# A nanobody against the sulfur carrier subunit of molybdopterin synthase

The target was the sulfur carrier subunit of molybdopterin synthase from Pseudomonadota.

Target sequence: MKVKVLYFASLKERLLKGEDTVEVPEDVKTVEDLINYLSENDAALKAAFEEMPRLRFAVNQEMAKESTVLKDGDEVAFFPPVTGG

Starting nanobody: EVQLVESGGGLVKPGGSLRLSCAASGFTFGLNIMAWFRQAPGKEREFVSAIIFDELKLYADSVKGRFTISRDNAKNSLYLQMNSLRAEDTAVYYCAAARSVSSDFLDPSEYDYWGQGTLVTVSS

The site comprised a nonpolar patch (target F8, A9, M63 and F79), nearby polar residues (target K12, R56 and N60 to E62) and the C-terminal tail (target P80 to G85). Below, target residues are always labelled as such; all others belong to the nanobody, numbered sequentially along its chain.

Every structure and every verdict on binding came from computation, not measurement. Each mutant was made from the template, the best design up to that point.

## CDR3 and its neighbours

The K57Y/D104E/F105W mutant was predicted to be less able to bind than the starting template. In CDR3, F105 had rested against target M63, F79 and V82, whereas D104, like K57 in CDR2, made only glancing contact. The mutant could not be placed reliably, so the cause remained open.

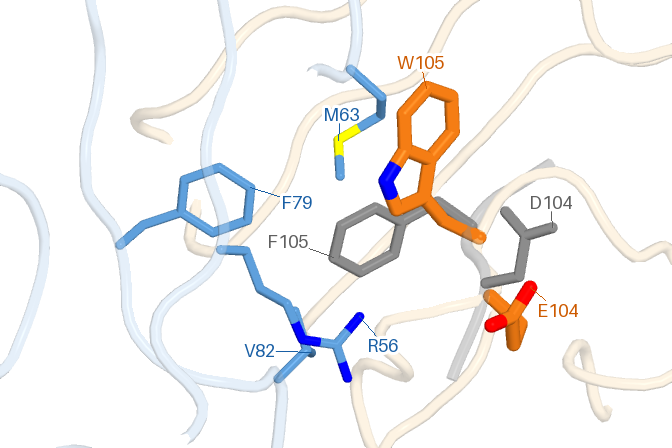
F105W and D104E overlaid on the template's pose near target R56, M63, F79 and V82, with old side chains gray, new ones orange and target residues blue. Here and below, any dashes link polar atoms that lie close in one sampled model; a bond that most other predictions lack is treated as absent in the text.

The binder bearing D104Q fell far below the template in predicted binding. D104 had only brushed target R56, and the amide gave no dependable pose. The negative charge may have complemented that arginine or shaped CDR3, but the contacts did not explain so large a loss.

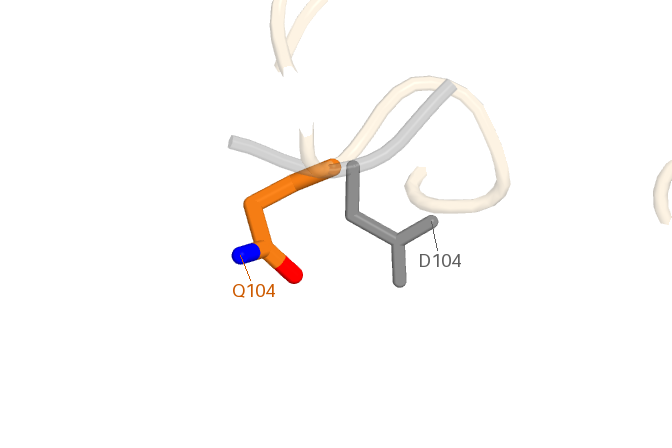
D104Q overlaid on the template's pose, with no target residue near enough to draw.

Modelling suggested that with S103D/F105T/L106G the binder roughly retained its affinity. Position 103 lost its backbone hydrogen bond to target R56, T105 merely grazed target M63, and G106 made no lasting contact. I52 in CDR2 newly settled against target V82, perhaps compensating for the missing ring.

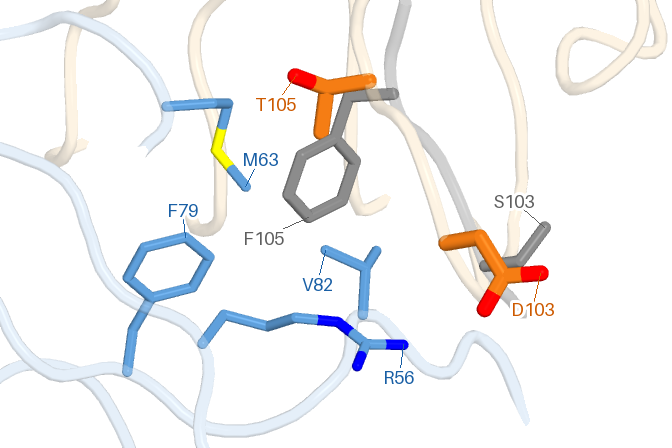
F105T and S103D beside target R56, M63, F79 and V82.

## The tail and the nonpolar patch

N32Y left the predicted hold on the target about as it was. In CDR1, N32 had hydrogen-bonded to the backbone of target T83, while tyrosine found no stable partner. That bond appeared dispensable in this template.

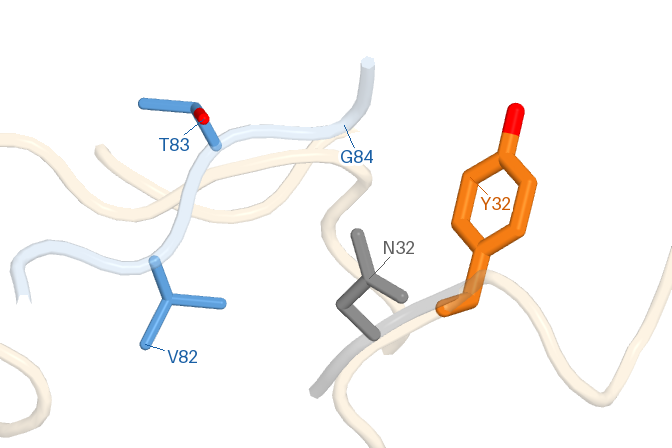
N32Y beside target V82, T83 and G84.

The N32H/E55K/F105L mutant was expected to be far less able to bind. E55 in CDR2 had lain against target F8 and formed a salt bridge with target K12, so lysine plausibly introduced repulsion. However, the N32 hydrogen bond and F105 packing were also at stake, and no trustworthy pose emerged.

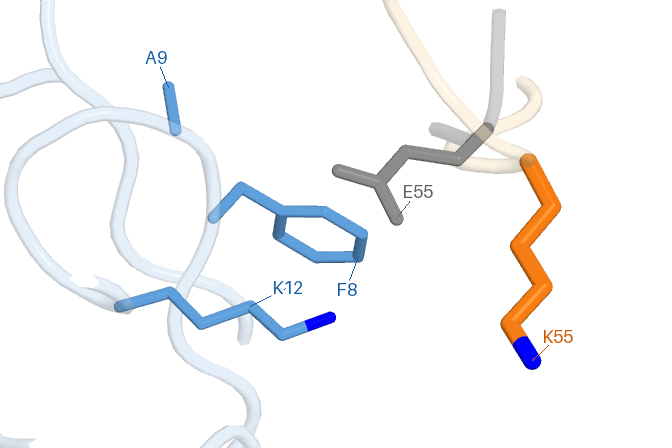
E55K beside target F8, A9 and K12.

The binder carrying N32P/V101L/F105Y underperformed the template in the predictions. Proline could not offer the side-chain hydrogen bond of N32, leucine enlarged a residue whose backbone had paired with target V82, and tyrosine added a hydroxyl to a ring in nonpolar surroundings. With the pose uncertain, none could be singled out.

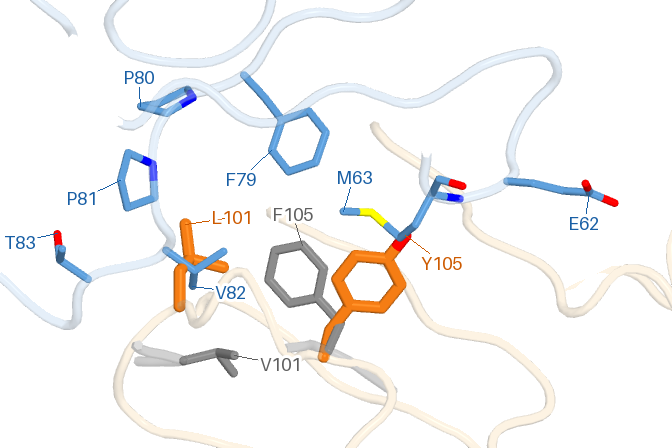
V101L and F105Y overlaid on the template's pose near target E62, M63 and F79 to T83.

Upon S100D, the modelled affinity was essentially unchanged. Aspartate kept this CDR3 position against target T83 and added a hydrogen bond to the backbone of target G84. The cost of stripping water from a carboxylate may have offset the new bond.

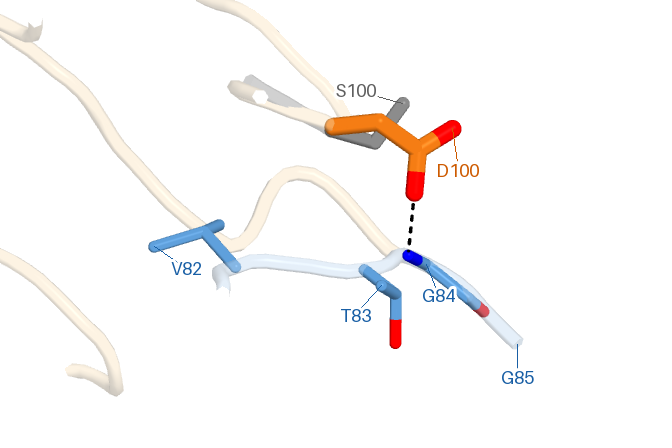
S100D beside target V82 to G85.

F53S made the predicted hold far looser. The CDR2 ring had nestled among target A9, F79, P80 and V82, and serine yielded no reliable pose. A small polar side chain presumably could not cover this hydrophobic surface.

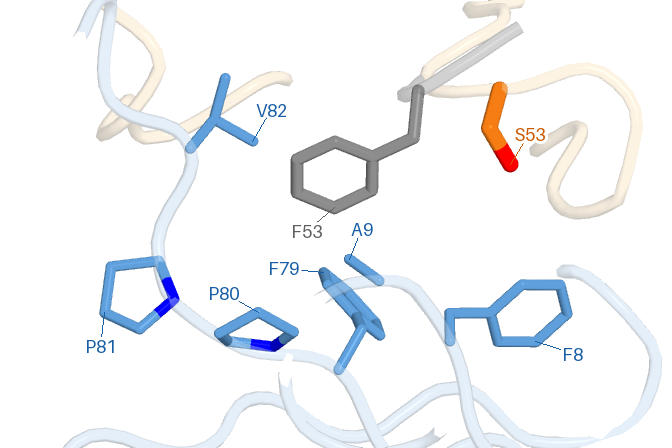
F53S overlaid on the template's pose near target F8, A9 and F79 to V82.

The S103A mutant was predicted to bind about as well as the template. The hydrogen bond to target R56 came from the backbone and survived, suggesting that the serine hydroxyl contributed little.

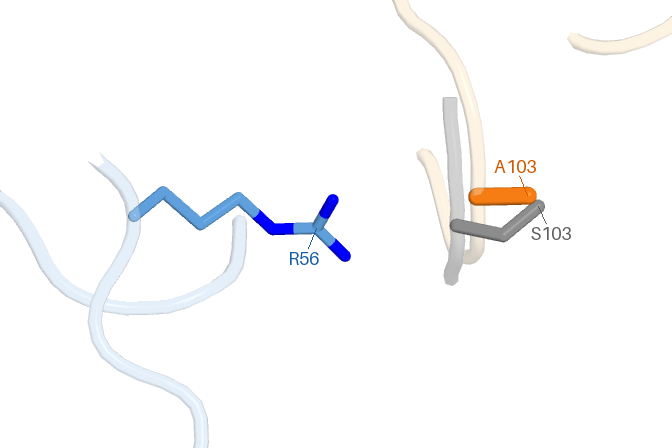
S103A beside target R56.

The binder bearing F53Y performed like the template in the modelling. Tyrosine stayed against target A9 and V82, although packing with target F79 and P80 was lost, as was the bond from S103 to target R56. Set beside the serine result, this implied that an aromatic ring mattered more than its exact contacts.

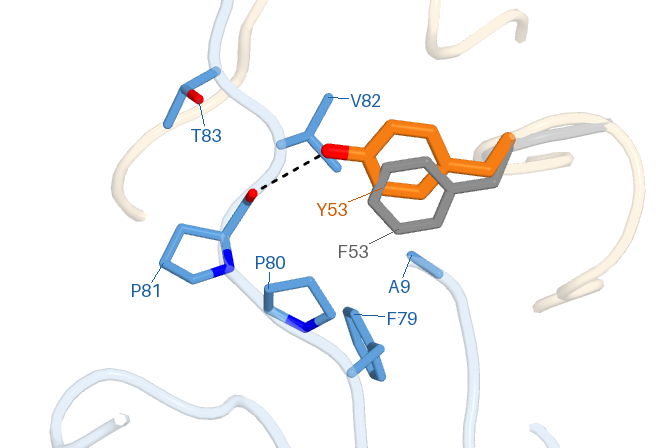
F53Y beside target A9 and F79 to T83.

Modelling indicated that K57R/S100N/S102G roughly preserved affinity. Positions 57 and 102 still only skimmed target Q61 and R56, respectively. N100 remained against target T83 and, like aspartate, bonded to the backbone of target G84 without evident benefit. The starting design remained the template.

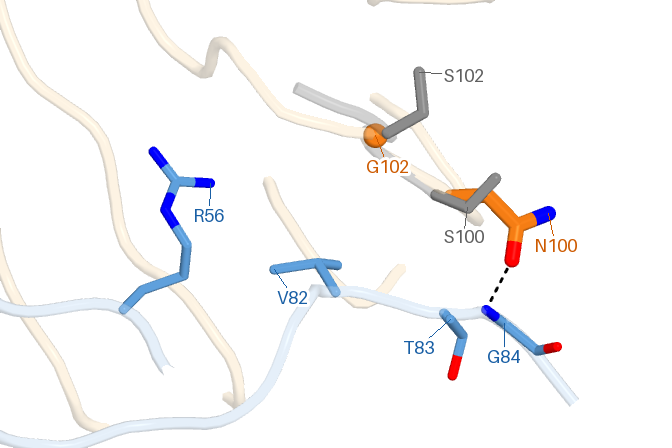
S100N and S102G beside target R56, V82, T83 and G84.

I52L tightened the predicted hold, and this mutant became the template. Isoleucine had scarcely reached target F79 and V82, whereas leucine sat against both. The two are isomers, so moving the branch one carbon outward probably improved the fit without adding bulk.

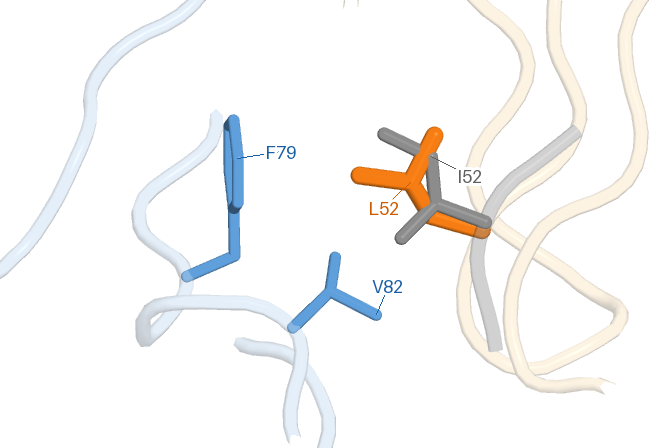
I52L beside target F79 and V82.

## Backbone pairings of CDR3 and CDR2

The K57P/R99K/V101L mutant was expected to bind less well than the I52L template. Position 99 lost its backbone pairing with target G84, and F105 came away from target F79. L101 kept the backbone bond to target V82, and position 57 stayed marginal. Since lysine has the same backbone as arginine, a shift of CDR3 seemed likely.

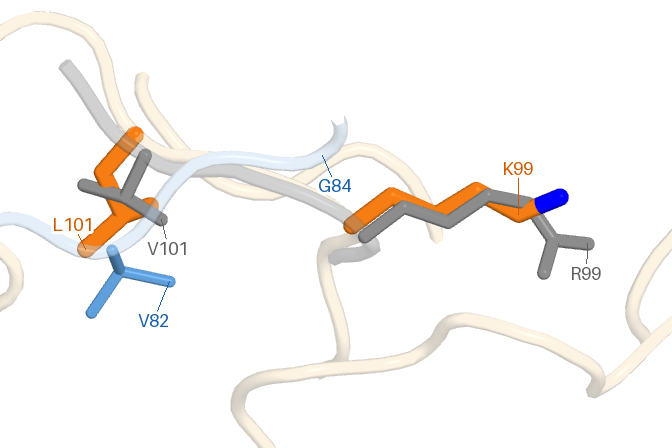
R99K and V101L beside target V82 and G84.

The binder carrying F29D/S100D/V101L fell short of the template in predicted binding. Position 29 in CDR1 had no persistent target contact before or after, D100 gained the bond to target G84, and L101 stayed paired with target V82. These contacts did not account for the decline.

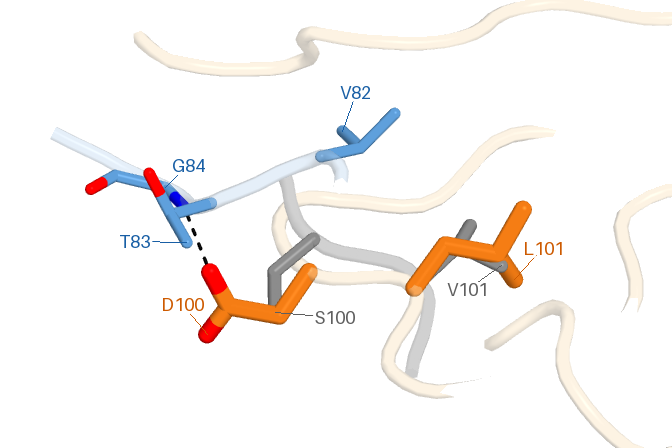
S100D and V101L beside target V82, T83 and G84.

Modelling suggested that upon Y59T the binder lost a great deal of affinity. This CDR2 position kept its backbone hydrogen bond with target Q61, but no longer lay against that residue. The broad face of tyrosine apparently supplied support that the short threonine could not.

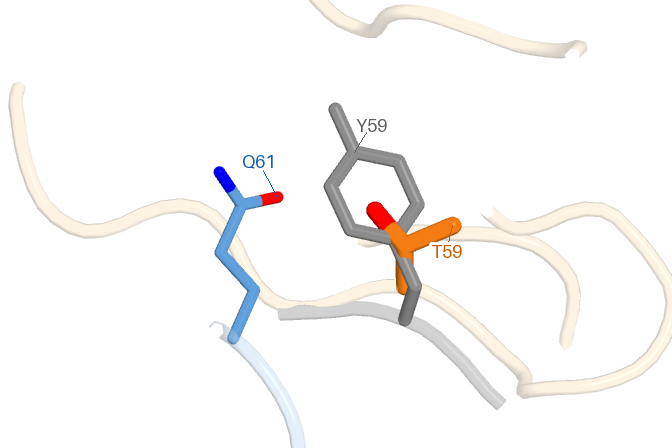
Y59T beside target Q61.

S100D/V101L/L106P loosened the computed hold. Positions 100 and 101 kept their contacts with target T83 and V82, and position 106 still had no regular partner, but L58 lost its packing against target M63. Every mutant containing V101L had fared worse, which cast suspicion on a mutation never tested alone.

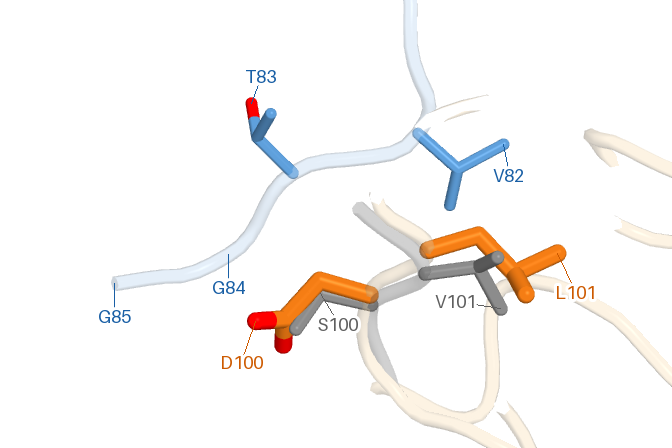
S100D and V101L beside target V82 to G85.

## CDR1 and CDR3 around the tail

N32Y, now made on the I52L template, was predicted to leave the binder less able to bind. The hydrogen bond to target T83 vanished again, and this time L52 also lost its packing against target V82. A previously neutral mutation may thus have undone part of the leucine's improved fit.

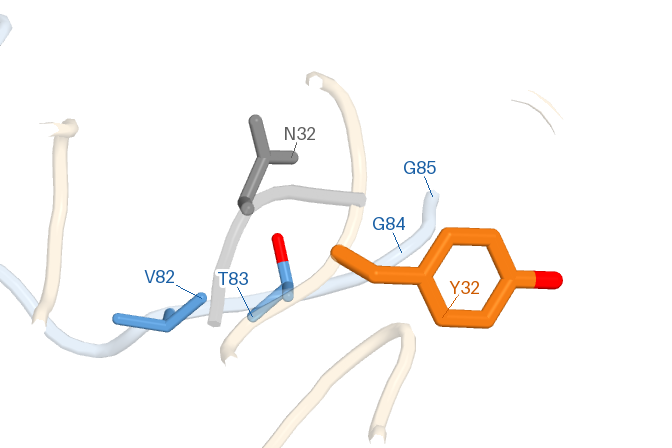
N32Y beside target V82 to G85.

The binder bearing I33L/R99N/F105I outperformed the template in the predictions and replaced it. Position 33 in CDR1 eased away from target V82, N99 preserved the backbone pairing with target G84, and I105 kept contact with target M63 but not target F79. This lighter packing did not explain the gain, and no single mutation could be credited.

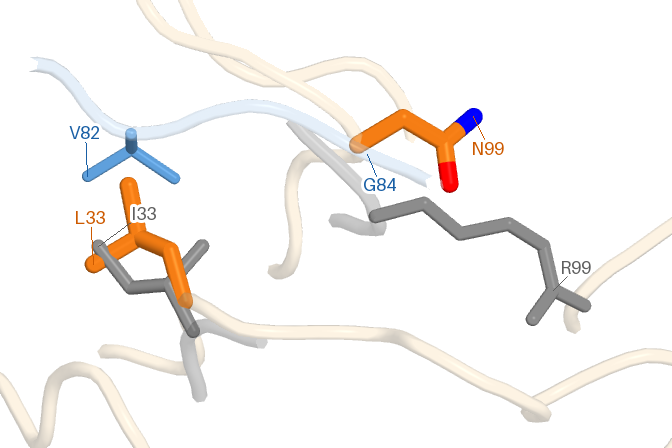
R99N and I33L beside target V82 and G84.

## The interface as a whole

The best design was I33L/I52L/R99N/F105I. It was predicted to bind far better than the starting nanobody, with moderate confidence in the modelled interface.

Final sequence: EVQLVESGGGLVKPGGSLRLSCAASGFTFGLNLMAWFRQAPGKEREFVSAILFDELKLYADSVKGRFTISRDNAKNSLYLQMNSLRAEDTAVYYCAAANSVSSDILDPSEYDYWGQGTLVTVSS

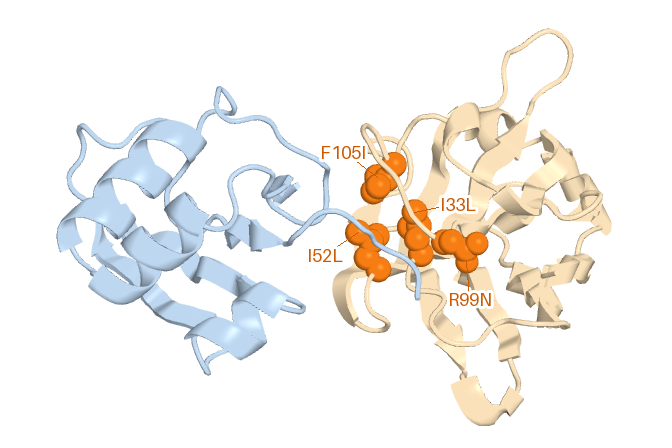
The final complex, with the target pale blue, the binder pale orange and side chains that differ from the start as orange spheres.

The predictions favored a hydrophobic CDR2 over the nonpolar patch, with leucine at 52 against target F79 and V82 and an aromatic ring at 53, together with tyrosine at 59 against target Q61. L56 and L58 extended the packing, while E55 and framework K64 formed salt bridges with target K12 and E62, respectively, though none of these was tested alone.

The target's tail was held through its backbone, by the side chain of N32 and the main chain at 99 and 101, where the best design had asparagine and valine. Serine, aspartate and asparagine were all tolerated at 100, and position 105 did not require a ring. The predictions argued against small polar residues at 53 or 59, glutamine in place of D104, and tyrosine at 32 alongside L52. Less certainly, since they appeared only in combinations, E55K and V101L were also mutations to avoid.